Mutations in a helical minibinder against a HigA antidote protein

The binder covers a surface formed by an N-terminal loop and neighbouring helices of a bacterial HigA-family addiction module antidote protein. The patch mixes nonpolar side chains with arginines and other polar groups.

Target sequence: MPTKRSPAHPGGILKRHYLEPLSLTISMVATALGVSRKTVSKIVNEHGDITPDMSLRLAKAFRTTPELWLNLQRNYDLWHASHDSHAWQRARIVMAHSTHGSAHSRSAWAF

Starting binder, 75 residues in three helices: SEEEIEEEKRALKKEIEEKLTELERKAKEKGEEEMITAVEGYRALLNLTKGKSTVDLLYEKIEILDAQLNEINAQ

Folding the sequences together gives this model.
């Protein structure tokens, strides 16, 4: 169900639900993740995205699945793509080739 | 205004309760006992929560739970 409310950025989720409750500093997290403090700071200040590589690191460090972080990022990105711009609305359904006559078949997509 | 903030808080609490009910149903269908327990805990927290900022934070916990449940569903 799509929500009317914008989802939280996954960096904000990381900050408010993982770092703050555990009293973790950016330096401690950067060390645990094996990345620079700048990388962590960008994420927790909602200026950096959680990449697949980062999702693996976060999953290991915080004993989650990588999919948790990827799902949070996907939800954020999809909501904003759909609400912050309208250019995508010009996309059209890819029509299948006619299934009648000699030129038909299941190859309609490339078709 | 205070009246608008209180109305927003009440509407958000109602939305959270509806989402918790949906998540509980999904968790029960999948036999996810830990998720059922989490939903019960969040429902209790919702009933105790008075500030708008705390309700906002609880909404984010629901987003986390939903993301976890979707990962199970994607299997």
């Amino acid at each position: 169900m799509p929500t009317k409310r914008s989802p939280a950025h996954p960096g904000g989720i990381l900050k408010r639900h993982y770092l703050e409750p555990l009293s973790l500093t950016i330096s401690m997290v950067a060390t645990a993740l094996g990345v620079s403090r700048k990388t962590v700071s960008k994420i927790v200040n909602e200026h950096g995205d959680i990449t697949p590589d980062m999702s693996l690191r976060l999953a290991k460090a915080f004993r989650t699945t990588p999919e948790l972080w990827l799902n949070l990022q996907r939800n954020y990105d999809l909501w904003h793509a759909s609400h912050d711009s309208h250019a995508w609305q010009r996309a059209r359904i890819v029509m299948a080739h006619s299934t009648h006559g000699s030129a038909h078949s299941r190859s309609a997509w490339a078709f | 205004s205070e009246e608008e903030i209180e109305e927003e808080k009440r509407a958000l609490k109602k939305e959270i309760e509806e989402k918790l009910t949906e998540l509980e149903r999904k968790a029960k269908e999948k036999g996810e006992e830990e998720m059922i327990t989490a939903v019960e805990g969040y429902r209790a927290l919702l009933n105790l929560t008075k500030g708008k900022s705390t309700v906002d934070l609880l909404y984010e916990k629901i987003e986390i739970l939903d993301a976890q449940l979707n990962e199970i569903n994607a299997q």

All structures and effects described here are computed predictions, and binding has not been measured. Each candidate is made from, and compared with, the working design, meaning the best so far. Target residues are always labelled as such; all others belong to the binder.

Candidate 1, T21S+E32Q+A67V, is predicted to improve binding greatly and becomes the working design. On helix 3, A67 touches target L72 and makes a backbone hydrogen bond to target N71, whereas V67 packs against target L68 and N71. The larger nonpolar side chain plausibly fills this spot better. Positions 21 and 32 make no steady contact, so valine is the likeliest cause, though it is not tested alone.

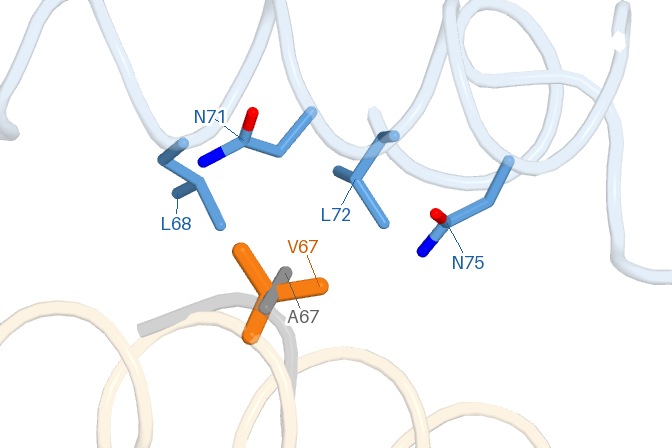
A67V beside target L68, N71, L72 and N75, with the old side chain gray, the new one orange and target residues blue. Dashes in these pictures mark polar contacts in a single prediction; only those that persist from model to model count as bonds in the text.

Candidate 2, Q68M, ranks far higher and is carried forward. Either side chain at this helix 3 position only grazes target L68, but the binder shifts. Helix 2 brings E34, A38 and L45 against target T65, T64 and Y18, respectively, while L12 leaves target R5, V67 leaves target N71 and K61 loses its hydrogen bond to target H17. The gain may come from this reseating more than from methionine's own contact.

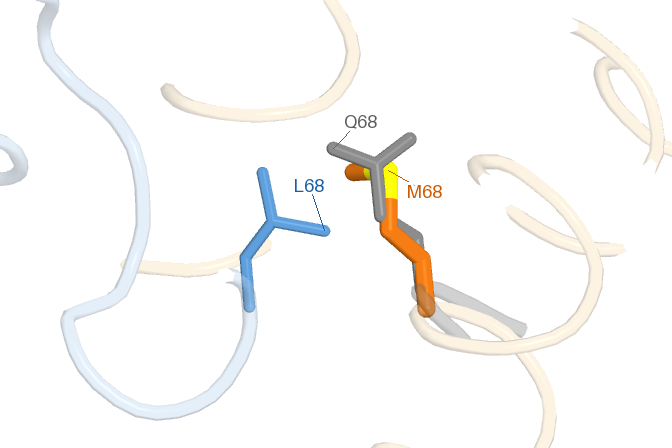
Q68M beside target L68.

Candidate 3, E8N+D56F+E60V, is a far poorer predicted binder. On helix 3, D56 and E60 form salt bridges with target R5 and R16, respectively, and E60 hydrogen-bonds to target H17. Their nonpolar replacements still touch the target but make none of these bonds, and position 8 has no steady contact. Packing alone seems a poor substitute for acids facing arginines.

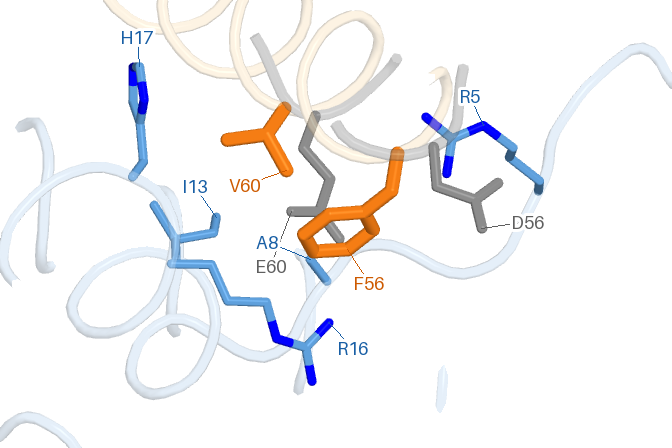
E60V and D56F with target R5, A8, I13, R16 and H17.

Candidate 4, Y59L, ranks about the same and is not kept. Leucine lies against target R5 as tyrosine does, suggesting that this helix 3 contact needs no aromatic ring.

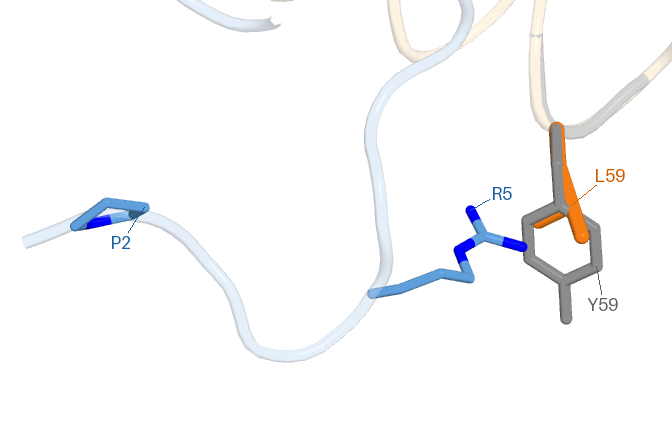
Y59L near target P2 and R5.

With candidate 5, L48Y+D56W+I64S, predicted binding is weaker. I64 rests on target I13 and H17, whereas the small, polar serine scarcely reaches the surface. W56 trades the salt bridge to target R5 for packing against target R16. Either loss could outweigh the added contact between Y48 and target L22.

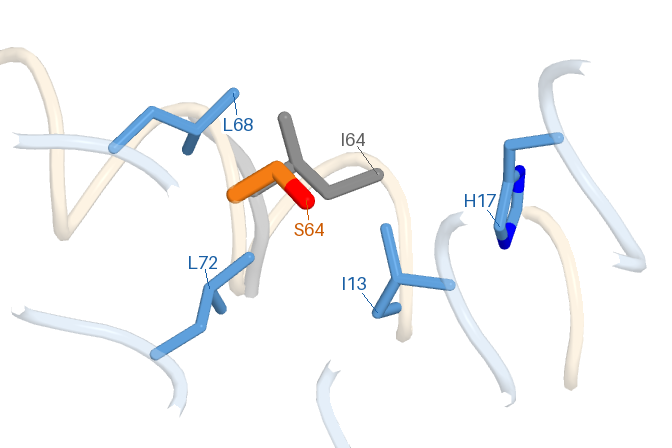
I64S among target I13, H17, L68 and L72.

In candidate 6, L45F+K61S+E63F, the modelled interface deteriorates sharply. F63 keeps contact with target P7 but loses glutamate's hydrogen bond to the backbone of target A8. S61 only brushes target H17, where lysine packs, and Y59 leaves target R5. F45 additionally reaches target F62, but the added aromatic contacts apparently cannot compensate.

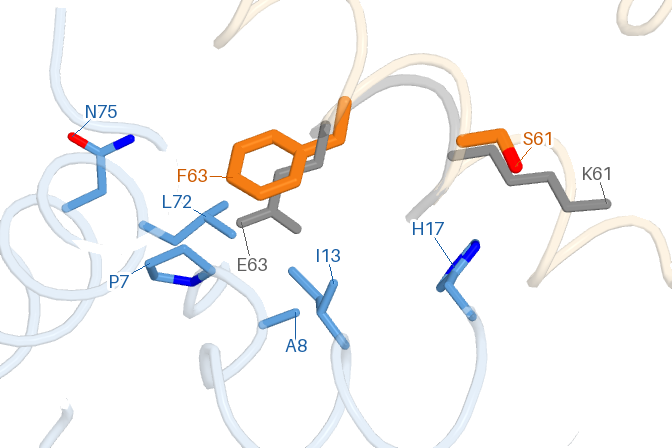
E63F and K61S with target P7, A8, I13, H17, L72 and N75.

Candidate 7, T37R+L57K+K61F, is predicted to impair binding. On helix 2, R37 loses threonine's contact with target R63. K57 stays against target R16 and H17, adding a hydrogen bond to that arginine's backbone, and F61 still meets target H17. Both new positive charges replace residues that touch target arginines, so repulsion is a possible cause.

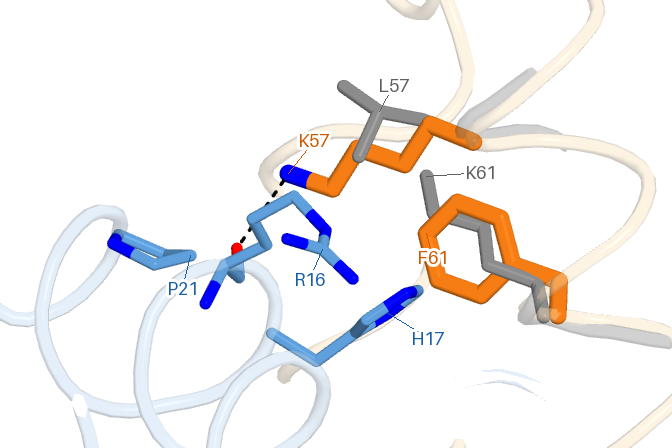
L57K and K61F near target R16, H17 and P21.

Candidate 8, A38D+L48W+K61T, ranks lower. D38 gains a salt bridge with target R63, and W48 a hydrogen bond to the backbone of target P21. However, position 38 leaves target T64, T61 hardly reaches target H17, and E34 and E71 no longer pack against target T65. The new polar bonds may not repay the lost close fit.

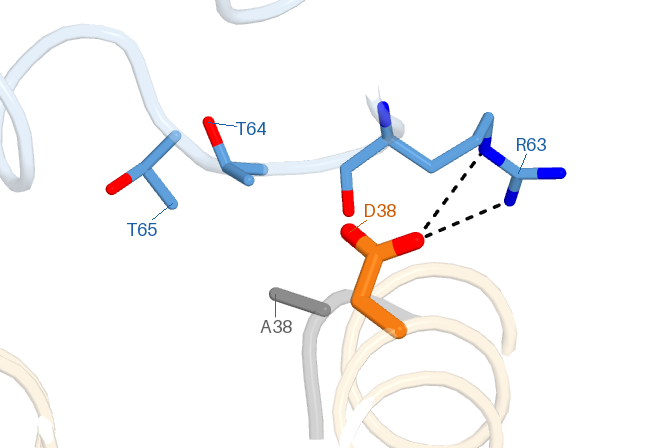
A38D beside target R63, T64 and T65.

Candidate 9, I36A+V39A+T54N, leaves predicted binding essentially unchanged and is set aside. These positions, in helix 2 and the following loop, have no steady target contact before or after mutation.

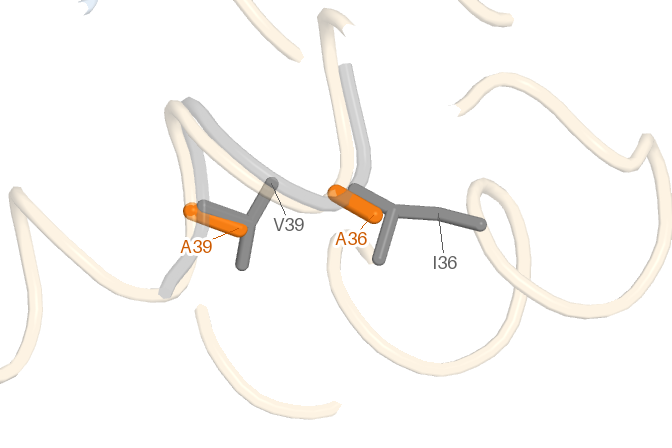
I36A and V39A, with no target residue close enough to draw.

Candidate 10, E71T, ranks about level with the working design, which is retained. Near the end of helix 3, E71 hydrogen-bonds to target T65 but sits close to the like-charged target E67. Threonine removes that charge and bonds to target N71 instead, perhaps an even exchange.

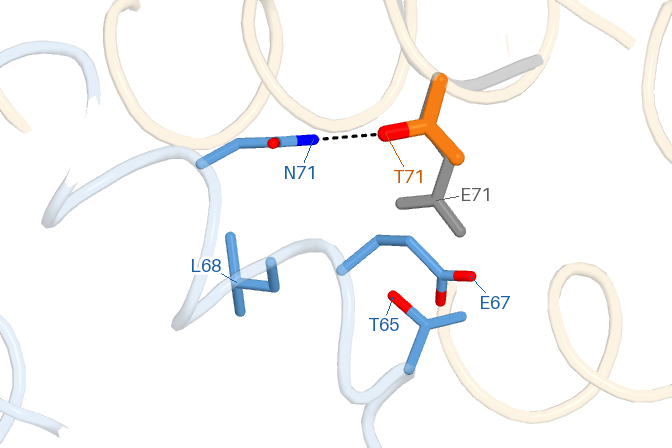
E71T with target T65, E67, L68 and N71.

Candidate 11, D56E+L57I+E60N, ranks far lower. The binder cannot be placed reliably on the target, so its new contacts are unknown. The mutations alter both salt-bridging acids and the leucine lying on target R16 and H17, which may disturb an anchor, but their separate effects are unresolved.

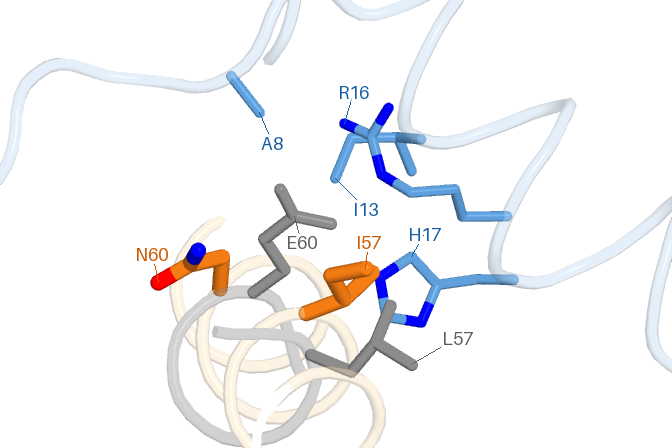
E60N and L57I, overlaid on the working design's pose, with target A8, I13, R16 and H17.

Candidate 12, E8L+Y59L+E60N, is a poorer predicted binder. N60 replaces the salt bridge to target R16 with a hydrogen bond and no longer bonds to target H17. Because Y59L alone is neutral and position 8 makes no steady contact, loss of the glutamate at position 60 is the probable cause.

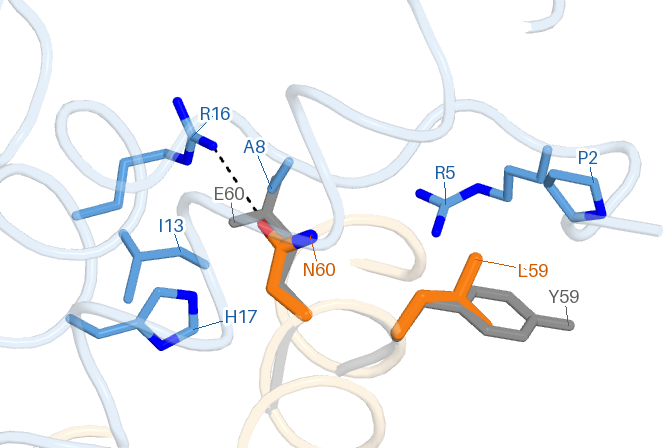
E60N and Y59L with target P2, R5, A8, I13, R16 and H17.

For candidate 13, E34R+E63Q+M68S, predicted binding is much weaker. Q63 preserves the hydrogen bond to the backbone of target A8, and S68, like methionine, only skims target L68. The binder shifts, however: R34 leaves target T65, A38 leaves target T64, and L45 leaves target Y18 and L22, while helix 1 engages target R5. This resembles a reversal of the Q68M shift, although M68S cannot be separated from the other mutations.

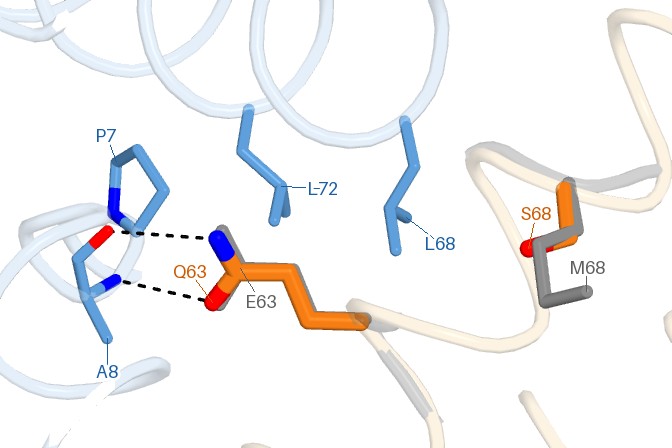
E63Q and M68S near target P7, A8, L68 and L72.

Candidate 14, M35L, makes no appreciable difference to predicted binding and is not adopted. Both nonpolar side chains at this helix 2 position have only glancing contact with target T65.

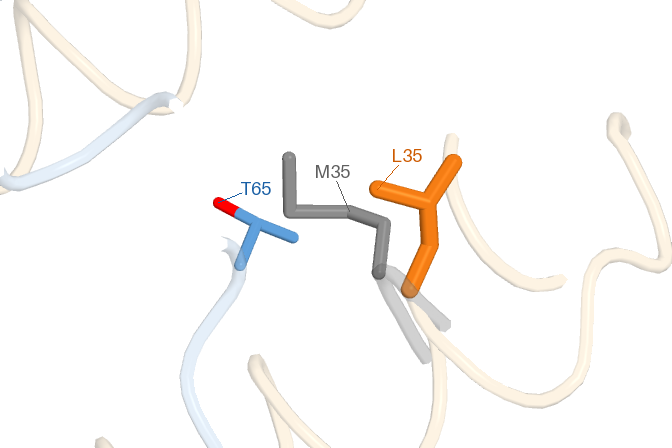
M35L beside target T65.

Candidate 15, L48I, is a comparable predicted binder, and the working design stands. Either isomer rests against target P21, so the branching of this helix 2 side chain seems unimportant.

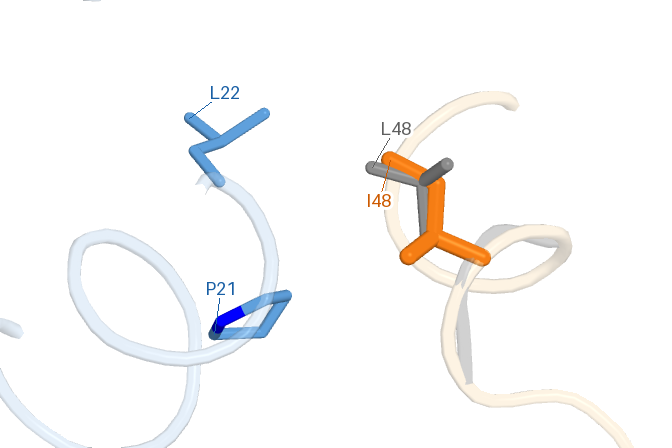
L48I beside target P21 and L22.

With candidate 16, E71D, the ranking holds roughly steady and the mutation is not kept. The shorter acid hydrogen-bonds to target N71 in place of target T65, which M35 now packs against. As with threonine, one polar partner appears to substitute for another.

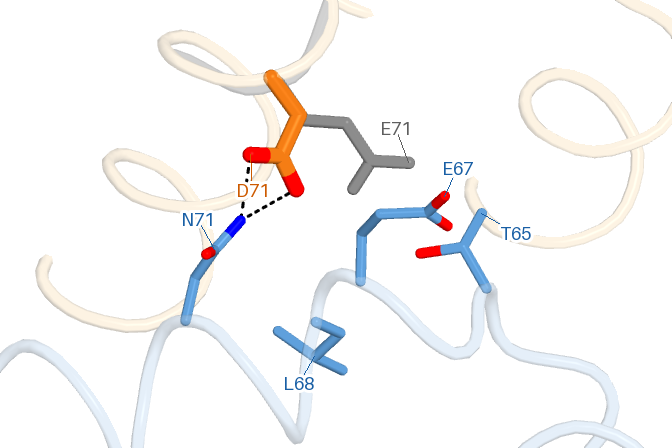
E71D with target T65, E67, L68 and N71.

The best design overall is candidate 2, carrying T21S+E32Q+A67V+Q68M. It ranks far higher than the start, and its interface is predicted with confidence.

Final sequence: SEEEIEEEKRALKKEIEEKLSELERKAKEKGQEEMITAVEGYRALLNLTKGKSTVDLLYEKIEILDVMLNEINAQ

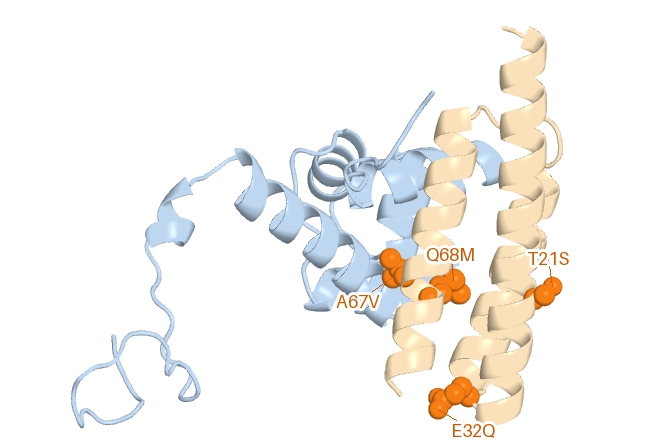
The final complex, with the target pale blue, the binder pale orange and side chains that differ from the start as orange spheres.

Against this target, the predictions favor a helix 3 that combines acids with nonpolar packing. The best-supported acid is E60, facing target R16 and H17. D56 pairs with target R5, E63 bonds to the backbone of target A8, and L57, K61 and I64 gather around target H17, though the evidence for each comes from combined mutations. Further along, the predictions favor V67 against target L68 and L72, and methionine at position 68, the only mutation that improves predicted binding when tested alone.

Helix 2 completes the modelled interface, with E34, T37 and a small A38 along target R63 to T65, and aliphatic L45 and L48 over target Y18, P21 and L22. Position 59 tolerates leucine, position 71 shorter polar residues, and positions 35 and 48 similar aliphatic ones. The predictions disfavor combinations that remove the acids at 56 or 60, shrink the side chains at 61, 64 or 68, or put positive charge beside target arginines. An added salt bridge or aromatic contact does not appear to make up for a poorer fit elsewhere.